Single-residue replacements in a minibinder against a YwqK family antitoxin

The starting design is a helical minibinder of 66 residues that lays its third helix, the following loop and the start of its fourth helix across the strands of its target, a YwqK family antitoxin from a Bacteroidota toxin-antitoxin system. All structures and binding outcomes described here are computed rather than measured.

Target sequence: MSIFRYDSRHKVVTFFLVAAAAAIGYYLNQRGQPTFDNGQVKRTGSVVNGRNQGRWTWYYPDGRKKMEGDFAGGKRTGRWITFDSNGDTLTVSMYRNDQLNGLHTDYGPDGRPTLSTNYVNDKPTGPVDPATQ

Starting design: MRYDDLSEEEKAVFREHPEIVAEIAREMLRDNPGDSDAVNSALDALADVGMDPDGRRTPEMARALA

A model of the two together, with the target as the first chain:
């Protein structure tokens, strides 16, 4: 029996990983705010009537920002930014009502945009030259 | 149990399958709009596997996988 005949083994392993990921997703839906082992909070922000509201920030374990953006009525809105571990910008995305709406821009190591894509309600409409942003 | 209560071995397994984690997180965000616990759990998971808030690989993560 060749290793190619054990493709069903890979499907079985993948199935259990998918099932485990689904179970963890359900479990995470039931939990509150966490901290890293060193006491650093993983995220900060306000909750109003059970919904995220205003500016929310996620952190690396050393306290540097990892990502941040705004919620309105529990939905992502406006500019959302991710950072690398050195504090440099990795991506900037525009949201409206929890959907990508506007530009999503990737940044290179030099801090300059490398790729911009325009979105309308989560649908990409095509790349945009980042130099004209 | 929160995502961050997982052992590092368990988290390492999920980091080997970031696209699966991203799909689950996107589903949670879509199906639970405005639920702070669900939204934060989804975004926590995305951040841990090197995804941005829309479930796409960040440039840093994409470079590490290449």
């Amino acid at each position: 029996m060749s290793i190619f005949r054990y493709d069903s083994r890979h499907k079985v392993v993948t199935f259990f990983l998918v099932a485990a990921a689904a179970a963890i997703g359900y479990y995470l839906n039931q939990r509150g705010q966490p901290t890293f082992d060193n006491g650093q909070v993983k995220r900060t922000g306000s909750v109003v009537n059970g919904r995220n509201q205003g500016r929310w920030t996620w952190y690396y374990p050393d306290g540097r920002k990892k990502m941040e953006g705004d919620f309105a009525g529990g939905k992502r809105t406006g500019r959302w930014i991710t950072f690398d571990s050195n504090g440099d910008t990795l991506t900037v995305s525009m949201y409206r009502n929890d959907q990508l709406n506007g530009l999503h821009t990737d940044y290179g190591p030099d801090g300059r945009p490398t790729l911009s894509t325009n979105y309308v309600n989560d649908k990409p409409t095509g790349p945009v030259d980042p130099a004209t942003q | 149990m929160r995502y961050d209560d997982l052992s590092e071995e368990e988290k390492a397994v999920f980091r080997e399958h970031p696209e699966i984690v991203a799909e689950i997180a996107r589903e949670m965000l879509r199906d639970n709009p405005g639920d702070s616990d669900a939204v934060n759990s989804a975004l926590d998971a995305l951040a841990d596997v090197g995804m941005d808030p829309d479930g796409r690989r960040t440039p840093e993560m994409a470079r590490a996988l290449a």

Along binder helix 3, Ser36, Val39, Asn40, Leu43, Asp44 and Ala47 face a target surface that mixes aromatic residues (Trp56, Trp58, Phe71) with basic ones (Arg43, Lys66). Beyond the helix, binder Pro53 rests against target Met67, Trp80 and Thr82. Each trial makes one replacement in the parent sequence, meaning the best design so far.

The binder bearing R56Y is predicted to stick to the target about as well as the parent sequence. In the loop after helix 3, binder Arg56 hydrogen-bonds to target Tyr119, whereas the tyrosine leans on target Leu100. The pose shifts, with binder Asp52 gaining a hydrogen bond to target His104 and binder Glu60 leaving target Leu90. These changes may roughly cancel, and arginine is retained.

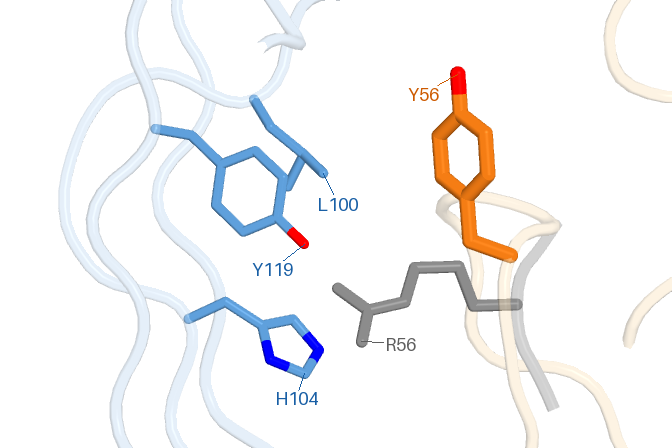
R56Y, with the old side chain in gray, the new one in orange and target Leu100, His104 and Tyr119 in blue. Throughout, dashed lines are the polar contacts of just the one model drawn; the text goes by what most predictions agree on, which may be fewer bonds.

Modeled next is S36G, which appears to impair binding. Binder Ser36, in helix 3, touches target Val47 and Arg51, hydrogen-bonds to Asn52 and pairs its backbone with that of Gly50. With glycine, the binder cannot be placed reliably. Losing the hydroxyl and loosening the helix are both plausible causes, and serine stays.

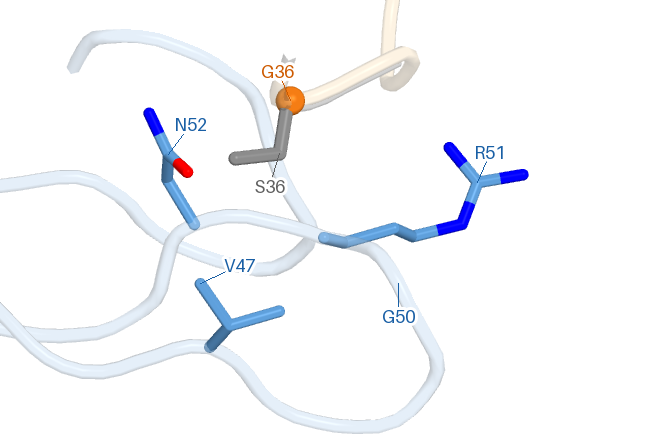
S36G, shown with target Val47, Gly50, Arg51 and Asn52.

L29I is a predicted improvement on the parent sequence. Either side chain at this helix 2 position only grazes target Arg76 and Asp98, so its own contacts do not explain the gain. The neighboring binder Arg30, however, acquires a salt bridge with target Asp122 and a hydrogen bond to the Asp98 backbone, while also nearing the like-charged Arg76. Isoleucine may subtly reposition the helix, and it is carried forward.

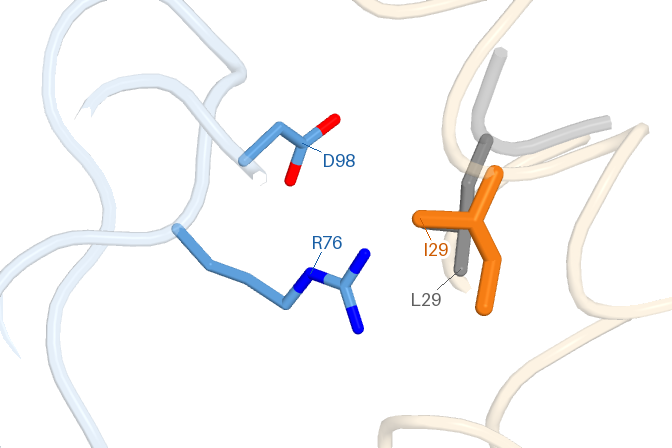
L29I, shown with target Arg76 and Asp98.

When A62R is evaluated, the resulting binder is computed to be about as tight as the parent sequence. Binder Ala62, in helix 4, has no lasting contact with the target, and arginine merely brushes target Asp106. Elsewhere, binder Arg2 approaches the like-charged target Arg43, and binder Ala47 loses its backbone hydrogen bond to target Lys66. The replacement is not kept.

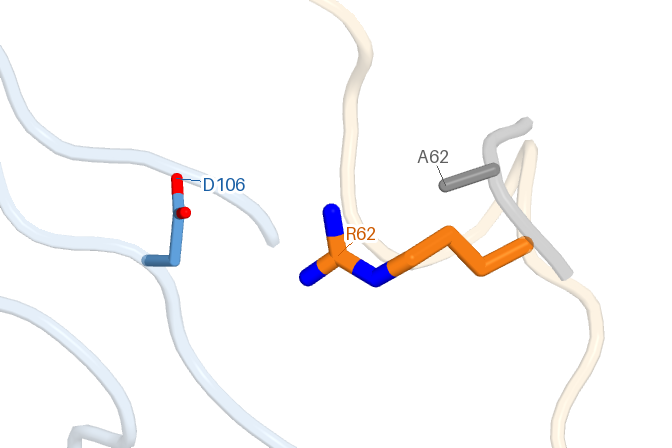
A62R, shown with target Asp106.

A47M makes predicted binding stronger. Binder Ala47, in helix 3, reaches only target Lys66, through packing and a backbone hydrogen bond. Methionine gives up that bond but lies against target Trp58 and Met67 as well as Lys66, and binder Asp4 gains a salt bridge with target Arg43. The longer nonpolar side chain probably covers surface that alanine leaves open. Met47 joins the parent sequence.

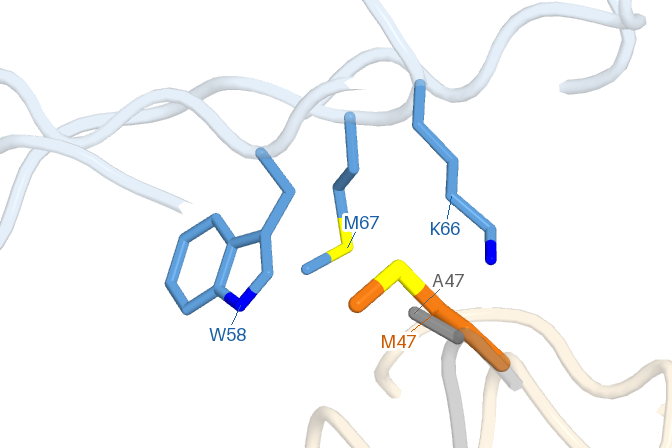
A47M, shown with target Trp58, Lys66 and Met67.

The L43S form is predicted to grip the target far less tightly. Binder Leu43, in helix 3, sits against target Trp58 and Met67, and serine keeps only Trp58. As the pose shifts, binder Pro53 parts from target Trp80 and Thr82, and binder Arg30 loses its bond to target Asp98. A small polar group seems a poor fit for this hydrophobic patch, and leucine stays.

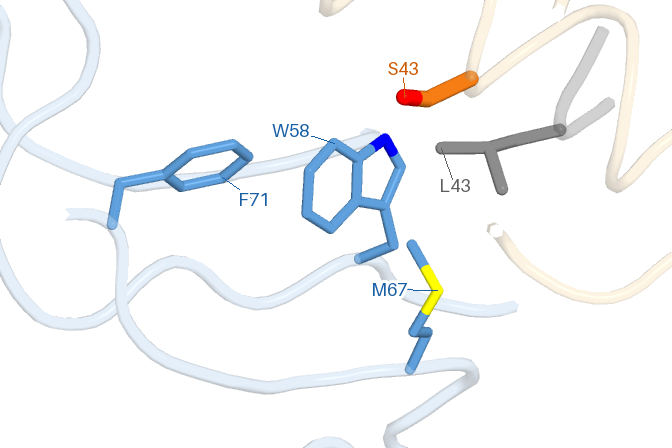
L43S, shown with target Trp58, Met67 and Phe71.

The binder bearing P59Y is expected to stick less well than the parent sequence. Binder Pro59, in helix 4, nestles against target Leu90, Thr91 and Asp106, while tyrosine exchanges these for target Pro109. The large ring presumably cannot occupy the compact proline's site, and the replacement is dropped.

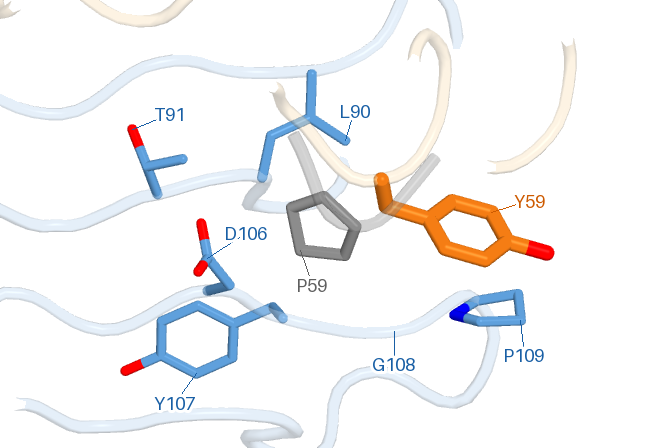
P59Y, shown with target Leu90, Thr91 and Asp106 through Pro109.

The next trial models D44E, which appears to enhance binding. Binder Asp44, in helix 3, forms a salt bridge with target Arg43 and a hydrogen bond to Trp58. Glutamate preserves both and also packs against those residues, and in the shifted pose binder Leu43 reaches target Trp80. The extra methylene likely adds packing without sacrificing the charge pairing. Glu44 is carried forward.

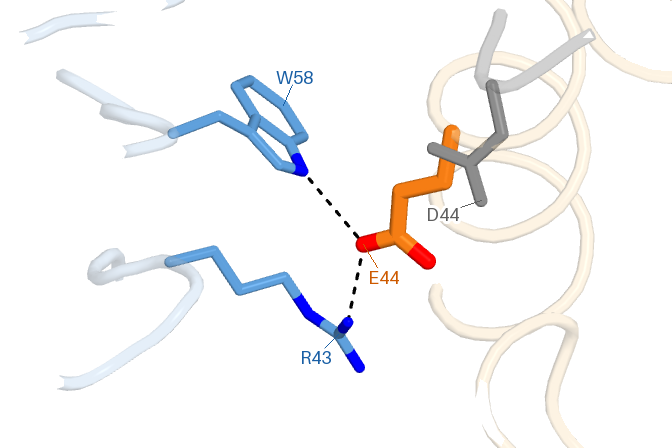
D44E, shown with target Arg43 and Trp58.

L43M is a predicted regression from the parent sequence. Methionine keeps leucine's contacts with target Trp58, Met67 and Trp80 and adds Phe71 and Arg76, but binder Glu44 loses its packing against target Trp58. Touching more residues need not mean a better fit, and the flexible chain may cost more to hold in place. Leucine is retained.

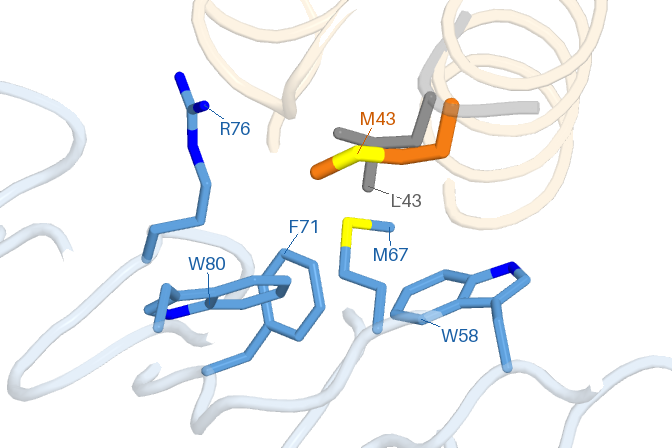
L43M, shown with target Trp58, Met67, Phe71, Arg76 and Trp80.

When S36L is evaluated, the result is a far looser predicted binder than the parent sequence. Serine contacts target Val47 and hydrogen-bonds to Gly50 and Asn52, whereas leucine yields no trustworthy placement. Like glycine, it lacks the hydroxyl, and its bulk may also obstruct the close approach of the backbones. Serine again stays.

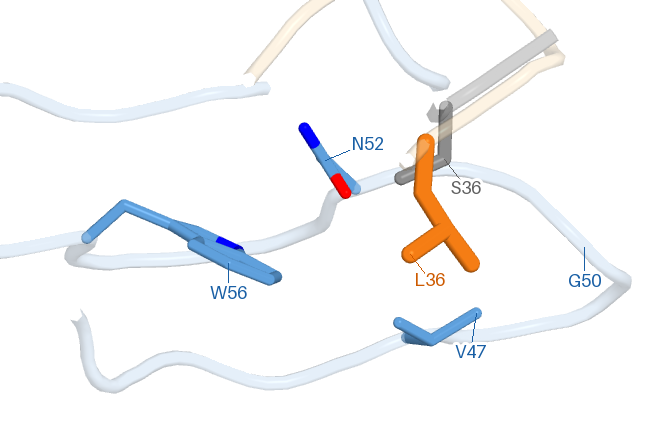
S36L, shown with target Val47, Gly50, Asn52 and Trp56.

L43I makes computed binding weaker. Isoleucine still meets target Trp58 and Met67 but no longer Trp80. Binder Pro53 also leaves Trp80, and binder Asp54 loses its backbone hydrogen bond to target Tyr95. With serine and methionine also faring worse, the site seems to select leucine's shape as well as its hydrophobicity. The parent sequence is unchanged.

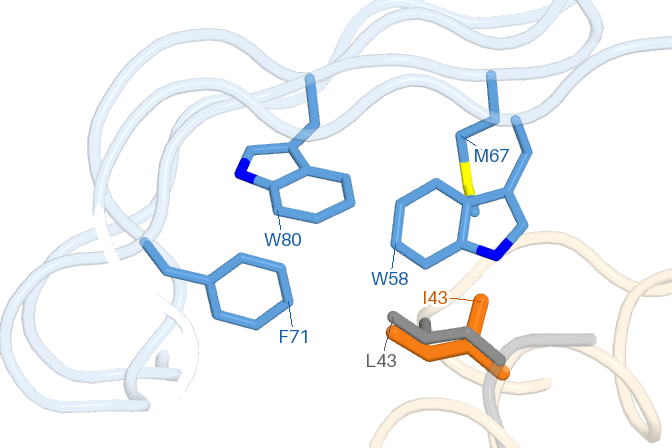
L43I, shown with target Trp58, Met67, Phe71 and Trp80.

The I29Y form is modeled as gripping the target less tightly. Where isoleucine only skims target Arg76 and Asp98, tyrosine presses against both and hydrogen-bonds to Arg76. The pose shifts, however, taking binder Leu43 and Pro53 off target Trp80 and breaking the bond between binder Asp54 and target Tyr95. The ring's local gains apparently come at the expense of the central interface, and isoleucine remains.

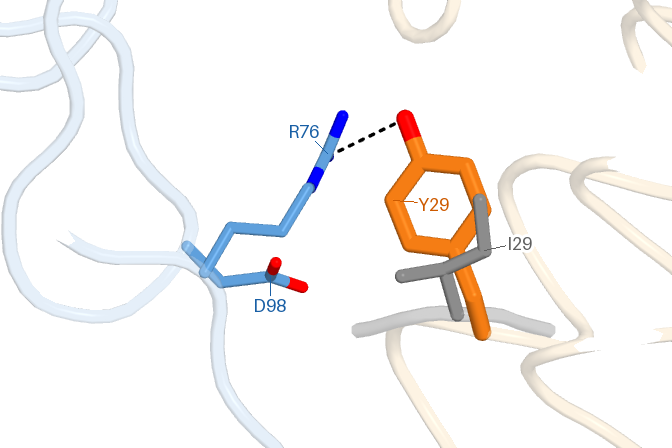
I29Y, shown with target Arg76 and Asp98.

The binder bearing V21L is predicted to stick worse than the parent sequence. Neither residue at this helix 2 position touches the target consistently, so contacts do not explain the result, although the pose does shift. Valine is kept.

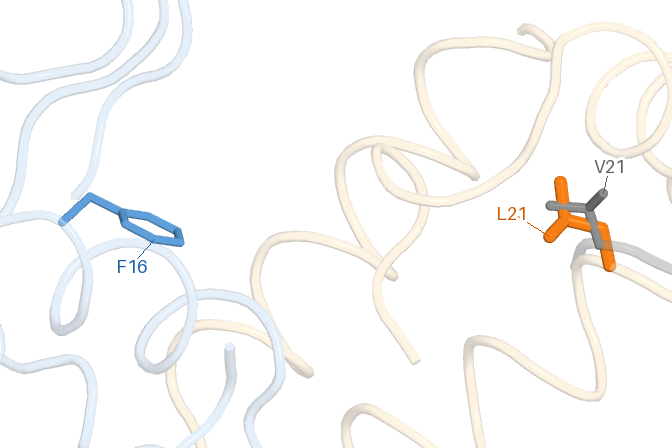
V21L, shown with target Phe16.

M47D, when modeled, appears to impair binding. Aspartate stays against target Lys66 and forms a salt bridge with it, but methionine's contacts with target Trp58 and Met67 disappear and the pose moves. As the comparison with alanine also suggests, covering this nonpolar surface seems to matter more than a polar bond to the lysine. Methionine stays.

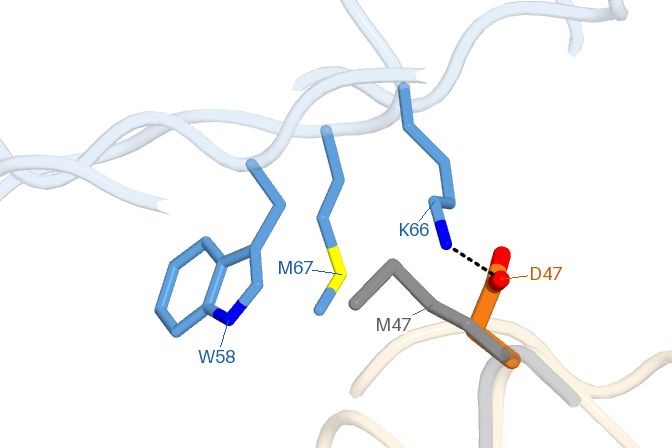
M47D, shown with target Trp58, Lys66 and Met67.

D52L is a computed step back from the parent sequence. Binder Asp52, in the loop after helix 3, lightly touches target Thr91 and His104. Leucine settles against Thr91, and in the altered pose binder Arg56 engages target His104. Binder Arg30 moves away from target Arg76 but loses its salt bridge with Asp122, and binder Leu43 leaves target Trp80. The losses probably outweigh the gains, and aspartate is retained.

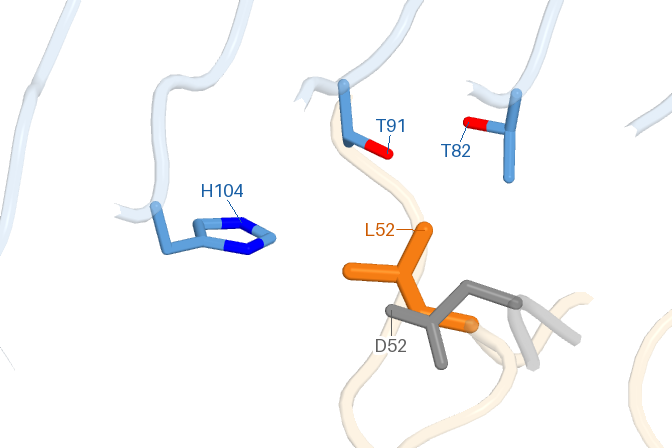
D52L, shown with target Thr82, Thr91 and His104.

Evaluating R56K gives a looser predicted binder than the parent sequence. Lysine keeps the charge but loses arginine's hydrogen bond to target Tyr119 and, unlike tyrosine earlier, finds no stable alternative. The binder shifts, bringing its Ile24 against target Thr14 and its Met51 against target Lys66 and Leu90. Meanwhile binder Leu43 leaves target Trp80, and binder Pro53 loses target Met67 and Arg76. Position 56 may need some target contact to steady the loop, and arginine stays.

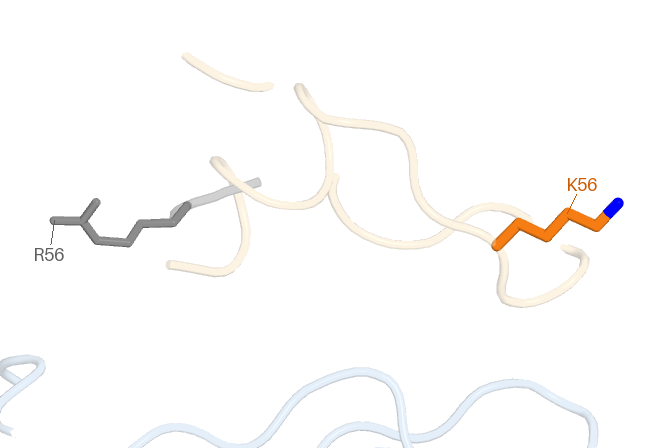
R56K, with the old binder laid onto the new pose and no target residue near enough to be drawn.

The best design overall carries L29I, A47M and D44E. It is predicted to bind far better than the starting design, with moderate confidence in the modeled interface.

Final design: MRYDDLSEEEKAVFREHPEIVAEIAREMIRDNPGDSDAVNSALEALMDVGMDPDGRRTPEMARALA

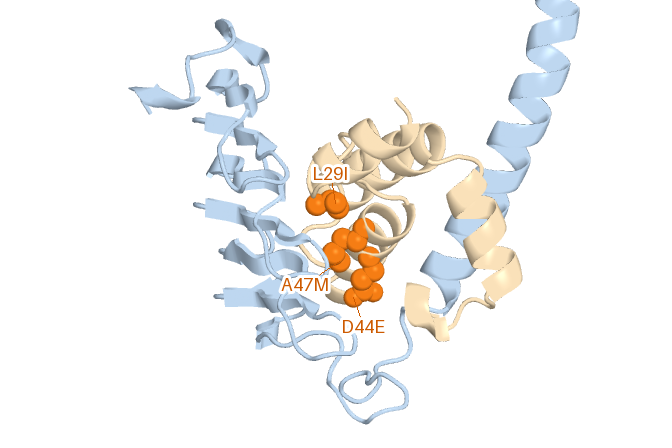
The whole final complex, with the target in pale blue, the binder in pale orange and the side chains that differ from the start as orange spheres.

The predictions favor a binder whose helix 3 covers target Trp58, Met67 and Trp80, using leucine at position 43 and a long nonpolar methionine at 47. Beside these, they favor glutamate at 44 to pair with target Arg43, and a small, hydrogen-bonding serine at 36 next to target Gly50 and Asn52. Isoleucine at 29, a compact proline at 59 and a residue at 56 that reaches the target support this arrangement. Binder Arg30, Val39, Asn40, Pro53 and Asp54 also carry the modeled interface, though no trial replaces them. The predictions disfavor glycine or bulk at 36, even conservative changes at 43, aspartate at 47, tyrosine at 29 or 59, leucine at 21 or 52, and lysine at 56. New contacts elsewhere do not appear to compensate when the binder pulls away from target Trp80.